# Designing a minibinder for a carboxylate–amine ligase

The target is a carboxylate–amine ligase from Gammaproteobacteria.

Target sequence: MKAADIIGRYLADGVNSLSEYDSKRIFADYGLAVAKEELAATQSDALKSALNIGLPVVMKGIGPEFAHKSELGLVRVGVASKEAVVRNFRELDRTMDGRGRVLIQQVVSGARELMIGAIRDEQFGPVVSFGLGGVFAEILDDVSMRVAPMKLSDAEQMLEEIRASRILGSFRGLPCVNRSRLAQDLVAIGQLCLDHPEISEIDINPLIVSSDRAIAVDGLIVLSI

Starting binder: GEEEMYRLYLYFKFLIRRLKYYDNEELKELKREFNEAFSKGDEEGMKEVKEKAKEAIIRLAKQ

Predicted complex (target, then binder):
Amino acid sequence: MKAADIIGRYLADGVNSLSEYDSKRIFADYGLAVAKEELAATQSDALKSALNIGLPVVMKGIGPEFAHKSELGLVRVGVASKEAVVRNFRELDRTMDGRGRVLIQQVVSGARELMIGAIRDEQFGPVVSFGLGGVFAEILDDVSMRVAPMKLSDAEQMLEEIRASRILGSFRGLPCVNRSRLAQDLVAIGQLCLDHPEISEIDINPLIVSSDRAIAVDGLIVLSI
Amino acid sequence: GEEEMYRLYLYFKFLIRRLKYYDNEELKELKREFNEAFSKGDEEGMKEVKEKAKEAIIRLAKQ
Repeated sequence: MKAADIIGRYLADGVNSLSEYDSKRIFADYGLAVAKEELAATQSDALKSALNIGLPVVMKGIGPEFAHKSELGLVRVGVASKEAVVRNFRELDRTMDGRGRVLIQQVVSGARELMIGAIRDEQFGPVVSFGLGGVFAEILDDVSMRVAPMKLSDAEQMLEEIRASRILGSFRGLPCVNRSRLAQDLVAIGQLCLDHPEISEIDINPLIVSSDRAIAVDGLIVLSI
Repeated sequence: GEEEMYRLYLYFKFLIRRLKYYDNEELKELKREFNEAFSKGDEEGMKEVKEKAKEAIIRLAKQ
């Protein structure tokens, strides 16, 4: 699904925070790797999706009132059986009072977590950030930043500027991250912001490194309305 | 310098965006203090508020 179509729907509805699901559809449209996932409205659909994706799965509650609610018990990890899918669907649906949907997502395995962020600054326009996943990059002052548009070389430099850049190389027996592909992801996020002036913020956190590719497992786009 | 002040400003904006869904009065006040220091060109004030915000994030993350 194209980014413009998704954004247009949110603007028409007057809703400025995209769901995690819709945000990741936009990231995929711009070439980022995204966890295999399906959105389910019913218990039957959730079970079908879990079997299609392959157990174990992650299950998340999704809805307009729940955009920032991964911490509120709306994320269920390691769901490993048909019975657990059914149970977790019912619990998530109950917690959301029937007002949401359930995201069924592949478990992405990896020891290394990264983040990509973007903000629209009144003076500089889109600014893209890169660092370790979670809150660590910001707390440790270990975030690299560039103003969009970026050349690929600017994005490659972003990867090397963080003090934790060794995590991208051969690290504790883990393969090197595909830096060229990761740099392309940074360029793409900058371009996304340039293409869609309505975007005020992007948060992709975490991206989990699986083999050599960073895969977005969570995400948020906020629009200025 | 002027370059360092703009780097601190952008860094702080990224820091605060992670906290916007916490309805926390301490963080709202820190945002106001940071913006005031920036408007005055007070680089040391900006650094002080940034460190306070990081400490607040750490406390909030433990909850």

All structures and binding changes here are computed predictions, not measurements.

## Trial 1: Tyr9 to Arg, Asp23 to Asn

Which way do these two binder changes shift affinity? Upward, the prediction says. In the binder's first helix, Tyr9 packs against and hydrogen-bonds to the target's Asp121, while Arg9 forms a salt bridge with it. Asn23, like the loop aspartate it replaces, makes no lasting contact. Charge pairing is a plausible reason for the gain, though neither change is tested alone. This variant becomes the baseline, the design that further changes build on.

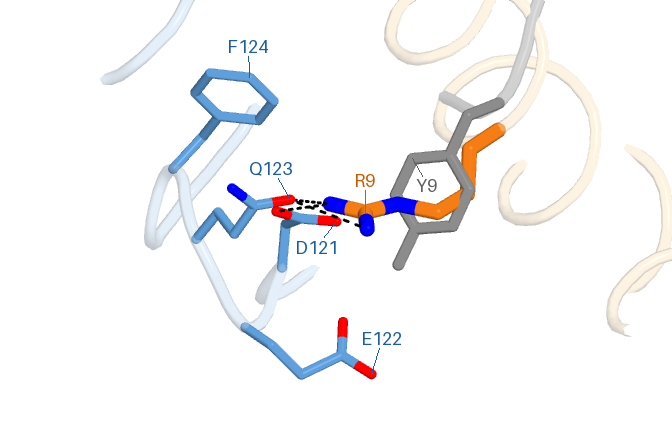
Tyr9 to Arg near the target's Asp121 and Phe124, with the old side chain gray, the new one orange and target residues blue. Dashes in these pictures mark polar contacts in a single prediction; the text counts only contacts that most of the models share.

## Trial 2: Tyr11 to Val, Lys50 to Gly, Ile58 to Val

How do three smaller side chains alter recognition of the target? Predicted recognition worsens. Tyr11 hydrogen-bonds to the target's Ala137, Glu138 and Asp141, whereas valine only grazes the target's Met145. In the binder's third helix, Gly50 gives up a salt bridge to target Asp141, and Val58 hardly reaches target Ile139. Any of these losses could matter. The baseline stays.

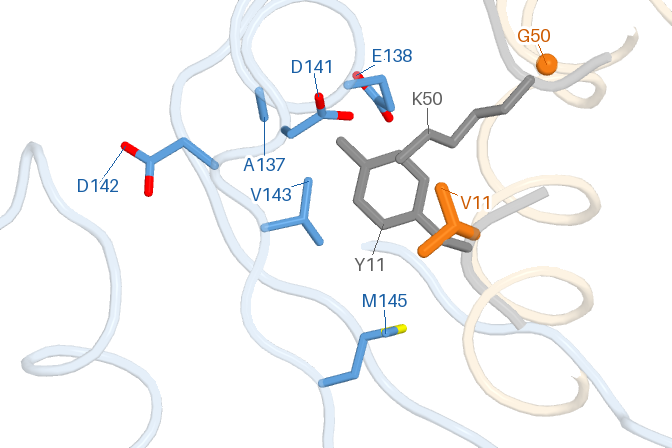
Tyr11 to Val and Lys50 to Gly near the target's Glu138, Asp141 and Met145.

## Trial 3: Tyr6 to Asn, Arg9 to Ile

What is the likely effect of Asn6 with Ile9? Likely a large loss in binding, with no reliable docking arrangement. In the baseline, Tyr6 rests against the target's Gln123 and Phe124, and Arg9 pairs with its Asp121. Removing both ring and charge may loosen the hold on this target loop. Neither change is kept.

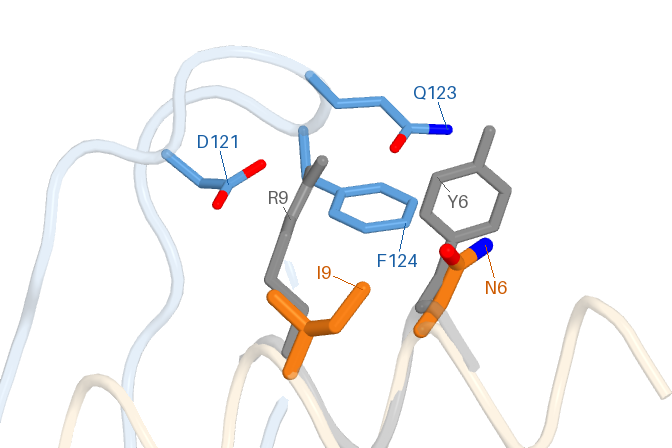
Tyr6 to Asn and Arg9 to Ile beside the target's Asp121, Gln123 and Phe124.

## Trial 4: Tyr6 to Phe, Leu10 to Arg, Tyr11 to His

Where does affinity move with Phe6, Arg10 and His11? Sharply downward in the prediction, and the binder cannot be placed with confidence. Phe6 keeps a ring and His11 offers a smaller one, but Arg10 brings a charge to where leucine packs on the target's Phe124 and Asp121. That is a possible culprit, though the three cannot be separated. All are discarded.

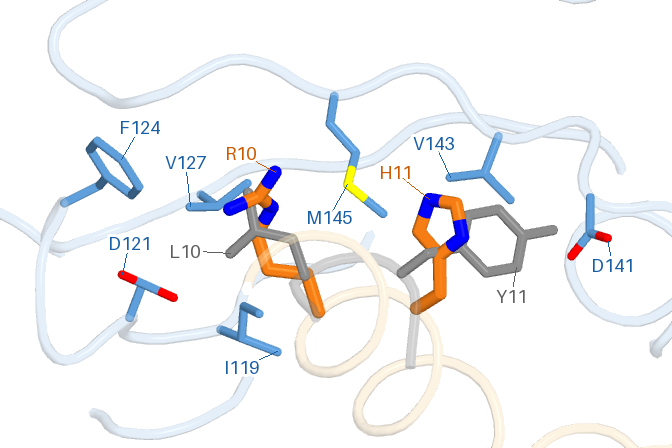
Leu10 to Arg and Tyr11 to His near the target's Phe124, Val127 and Met145.

## Trial 5: Leu10 to Trp, Arg17 to Tyr

What do two new rings do to recognition? It is predicted to become far worse, and no convincing complex emerges. Tryptophan may be too bulky for Leu10's place beside target Phe124. Tyrosine cannot reproduce Arg17's salt bridges to target Glu138 and Asp203, although their importance is not isolated here. The baseline stands.

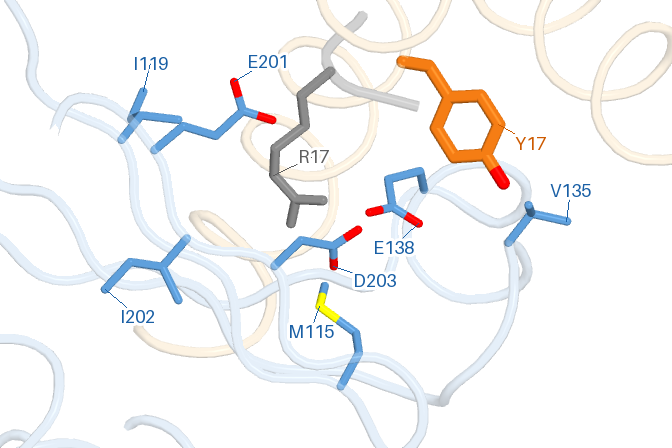
Arg17 to Tyr, overlaid on the baseline's pose, near the target's Glu138, Glu201 and Asp203.

## Trial 6: Leu10 to Tyr, Phe14 to Gln, Lys20 to Asn

What should we expect from Tyr10, Gln14 and Asn20? A large predicted loss in binding, leaving the binder's position uncertain. Phe14 lies across the target's strands, touching Gly117, Ala118, Ile119, Val127, Ser129 and Met145. Polar glutamine probably suits this largely nonpolar surface poorly. Position 10 also grows, and Asn20 lacks the charge that pairs Lys20 with target Glu201. None carries forward.

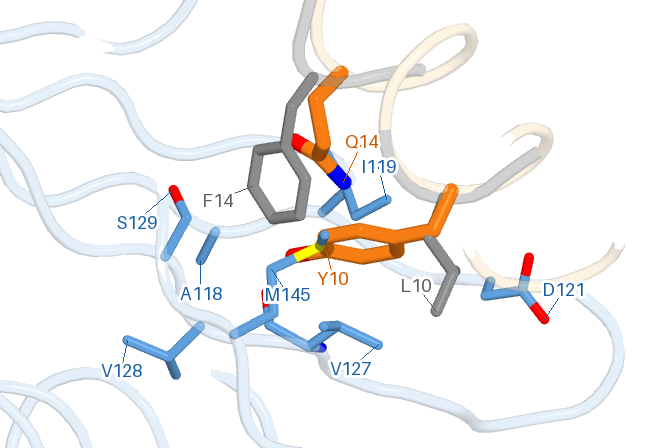
Leu10 to Tyr and Phe14 to Gln, overlaid on the baseline's pose, near the target's Ile119, Val127 and Met145.

## Trial 7: Arg17 to Val, Arg18 to Asn, Lys54 to Tyr

In which direction does replacing three positive residues push affinity? Steeply down, by prediction, with no dependable binding arrangement. Both arginines form salt bridges with the target's Glu138 and Asp203, while Lys54 pairs with its Asp141 and packs on its Ile139. Losing all three charges probably leaves this acidic surface with too few partners. The baseline is unchanged.

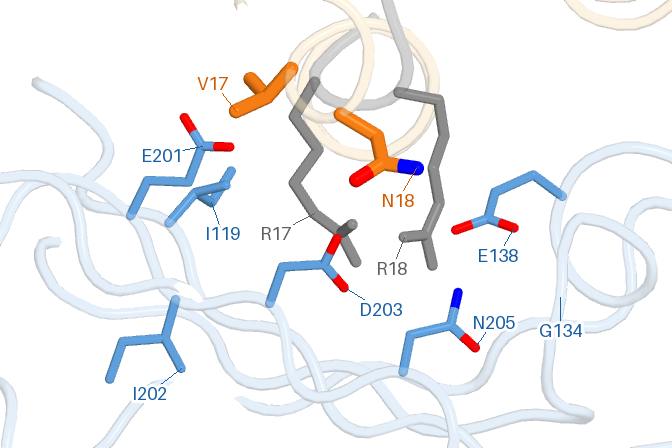
Arg17 to Val and Arg18 to Asn, overlaid on the baseline's pose, near the target's Glu138 and Asp203.

## Trial 8: Arg17 to Met, Lys20 to Arg

How do Met17 and Arg20 alter recognition? Predicted recognition improves. Methionine gives up arginine's salt bridges but packs along the target's Glu201, Ile202 and Asp203. In the following binder loop, position 20 switches its salt bridge from target Glu201 to Asp203 and also leans on target Leu220. The changes may cooperate, one supplying packing while the other takes over the charge pairing. Both enter the baseline.

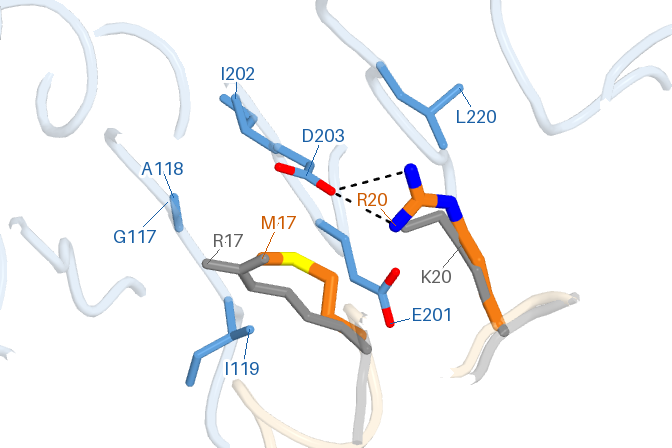
Arg17 to Met and Lys20 to Arg beside the target's Glu201, Ile202, Asp203 and Leu220.

## Trial 9: Phe14 to Trp, Arg20 to Glu

What is the likely effect of Trp14 with Glu20? Likely a large loss in binding. The bigger ring leaves Phe14's site over target Gly117, Ile119 and Val127, keeping Met145 but shifting toward Met115, Ala137, Glu138 and Val143. Glu20 loses the bridge to target Asp203 and sits near the like-charged Glu201. Poor fit and repulsion may both contribute. Neither change is kept.

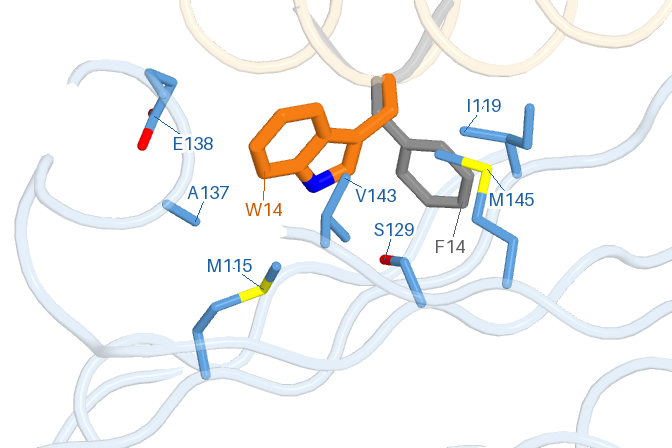
Phe14 to Trp among the target's Met115, Ile119, Val143 and Met145.

## Trial 10: Arg9 to Trp, Met17 to Arg

Which way do Trp9 and Arg17 move affinity? Predicted affinity falls steeply. Trp9 offers target Asp121 a hydrogen bond in place of a salt bridge. Arg17 touches target Glu201 and hydrogen-bonds to the Ile202 backbone, but does not recover its earlier salt bridges, perhaps because Arg20 now pairs with Asp203. Arg20 also loses contact with target Leu220. The baseline holds.

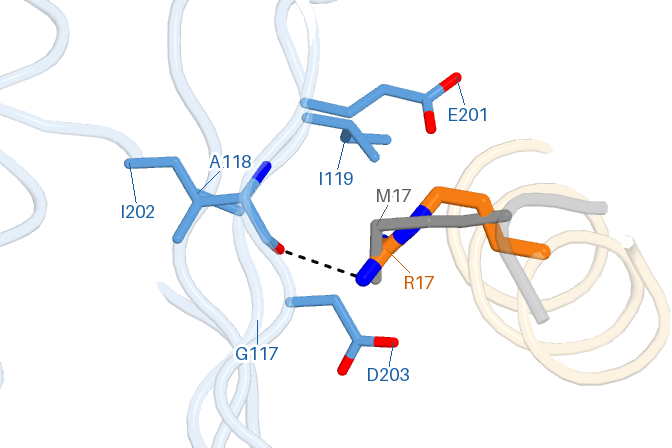
Met17 to Arg near the target's Glu201, Ile202 and Asp203.

## Trial 11: Leu15 to Ile, Glu43 to Ile, Val49 to Thr

Do Ile15, Ile43 and Thr49 alter recognition? It is predicted to stay about the same. Ile15 packs on target Glu138 just as leucine does, and positions 43 and 49 in the third helix make no sustained target contact before or after. The baseline is retained.

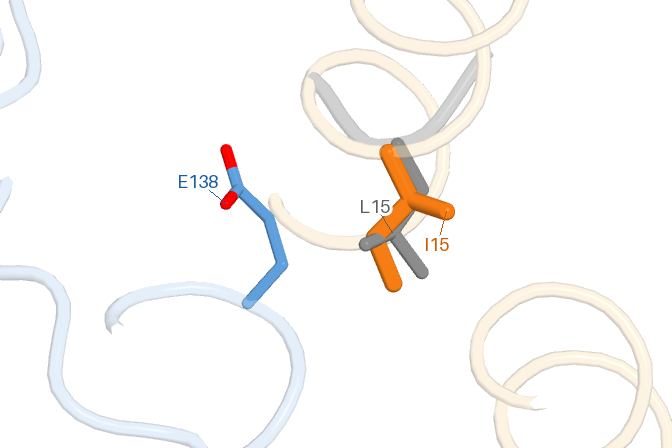
Leu15 to Ile beside the target's Glu138.

## Trial 12: Leu10 to Phe, Tyr21 to Leu

What do Phe10 and Leu21 mean for binding? Likely a loss. Phe10 keeps leucine's contacts and adds target Met145 and Val147. Leu21 gives up tyrosine's packing on the target's Ala67 and His68, making only a backbone hydrogen bond to His68. Crowding at position 10 or the missing ring at 21 could be responsible, so extra contacts are no guarantee of improvement. Both changes are dropped.

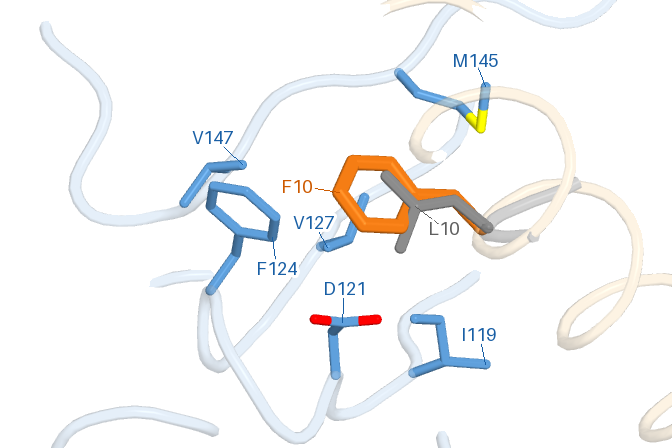
Leu10 to Phe near the target's Phe124, Val127, Met145 and Val147.

## Trial 13: Arg7 to Pro, Phe14 to Leu

Where do Pro7 and Leu14 take affinity? Far downward, the prediction indicates. Leu14 still reaches target Ile119, Ser129 and Met145 but loses Gly117, Ala118 and Val127, suggesting that it underfills the site. Position 7 only brushes target Met145 either way, though proline may disturb the binder's first helix. The baseline stays.

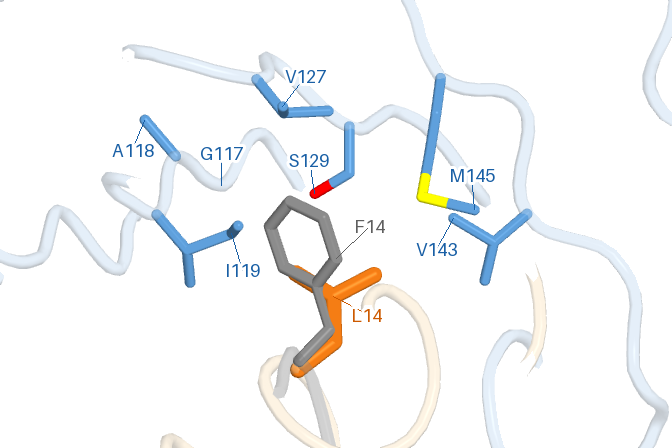
Phe14 to Leu over the target's Gly117, Ile119, Val127 and Met145.

## Trial 14: Arg7 to Leu, Leu15 to Ile, Asn24 to Leu

How does recognition respond to Leu7, Ile15 and Leu24? It is expected to worsen. Position 7 loses its faint touch on target Met145, Ile15 still packs on target Glu138, and position 24 has no regular contact either way. These small differences explain little, though elsewhere the binder's Tyr21 stops packing on target Ala67 and His68. Nothing carries forward.

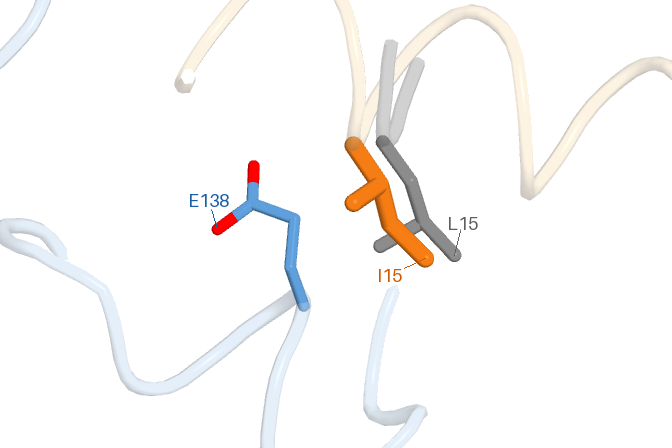
Leu15 to Ile next to the target's Glu138.

## Trial 15: Tyr11 to Gln, Leu15 to Ile, Glu43 to Ile

What is the likely effect of Gln11, Ile15 and Ile43? Likely a gain in binding. Gln11 gives up tyrosine's hydrogen bonds to target Glu138 and Asp141 and only skims target Met145. Ile15 keeps its packing on Glu138, and Ile43 stays clear of the target. The contacts do not explain the gain. Both isoleucines appear in the neutral trial 11, which points toward Gln11 without isolating it. All three join the baseline.

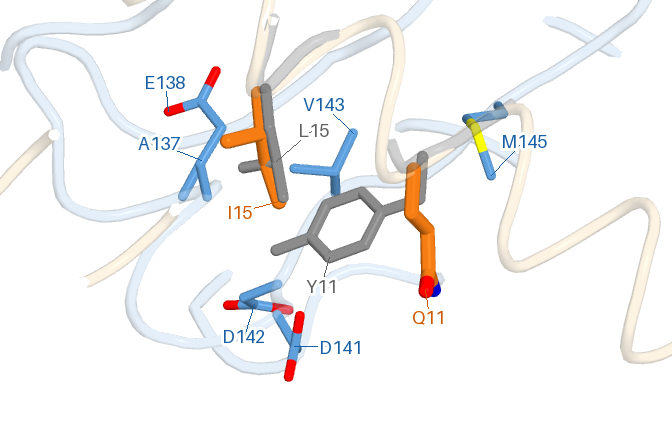
Tyr11 to Gln and Leu15 to Ile near the target's Glu138, Asp141 and Met145.

## Trial 16: Glu2 to Leu, Ile16 to Val, Val49 to Thr

Which way do Leu2, Val16 and Thr49 shift affinity? Neither way; predicted affinity is essentially unchanged. None of these positions holds a stable contact with the target, before or after. The baseline remains.

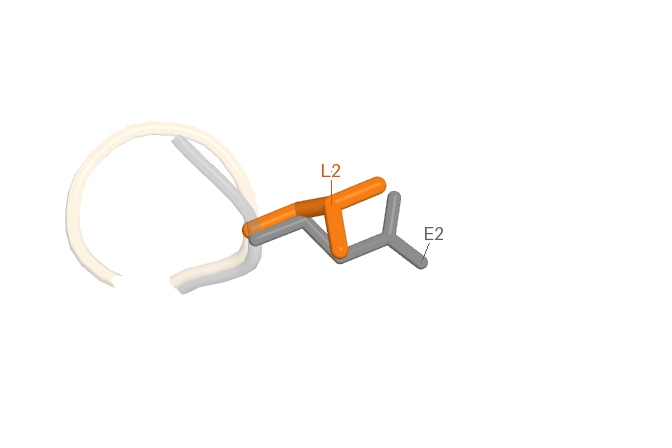
Glu2 to Leu, with no target residue close enough to draw.

## The final design

The best design comes from trial 15 and carries Arg9, Gln11, Ile15, Met17, Arg20, Asn23 and Ile43. Its interface is modelled with confidence, and its predicted binding is far better than that of the starting binder.

Final binder: GEEEMYRLRLQFKFIIMRLRYYNNEELKELKREFNEAFSKGDIEGMKEVKEKAKEAIIRLAKQ

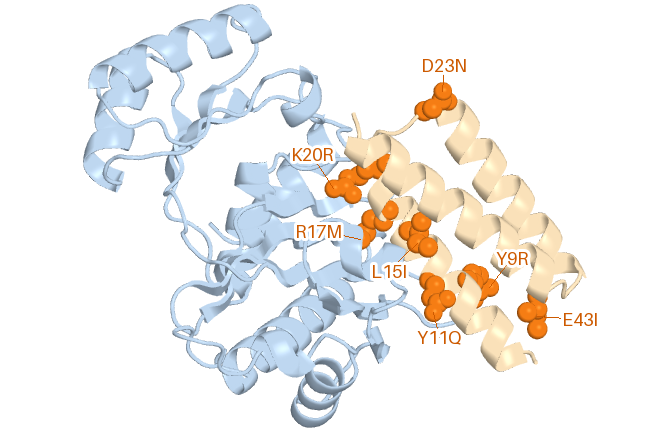
The final complex, with the target pale blue, the binder pale orange and side chains that differ from the start as orange spheres.

## What this target wants from a binder

The predictions favor a nonpolar center on the binder's first helix, with Phe14 over the target's strands and Leu10 beside target Phe124 and Val127. Every variant replacing either fares worse, though always alongside other changes. Tyr6 and Tyr21 add ring packing at the two ends, against target Phe124 and His68 respectively.

Around that center, the predictions favor positive side chains facing the target's acids: Arg9 and Lys13 at Asp121, Arg18 at Glu138 and Asp203, Arg20 at Asp203, and Lys50 and Lys54 at Asp141. Position 17 does well as a flexible, uncharged methionine when paired with Arg20. The binder's Ile57 and Ile58 supply nonpolar cover for target Ile139. Position 15 accepts leucine or isoleucine, and position 11 does not need tyrosine's hydrogen bonds.

The predicted losses advise against larger or polar residues at position 10, resizing or polarizing Phe14, an acid at position 20, proline within the first helix, and removing several salt bridges at once.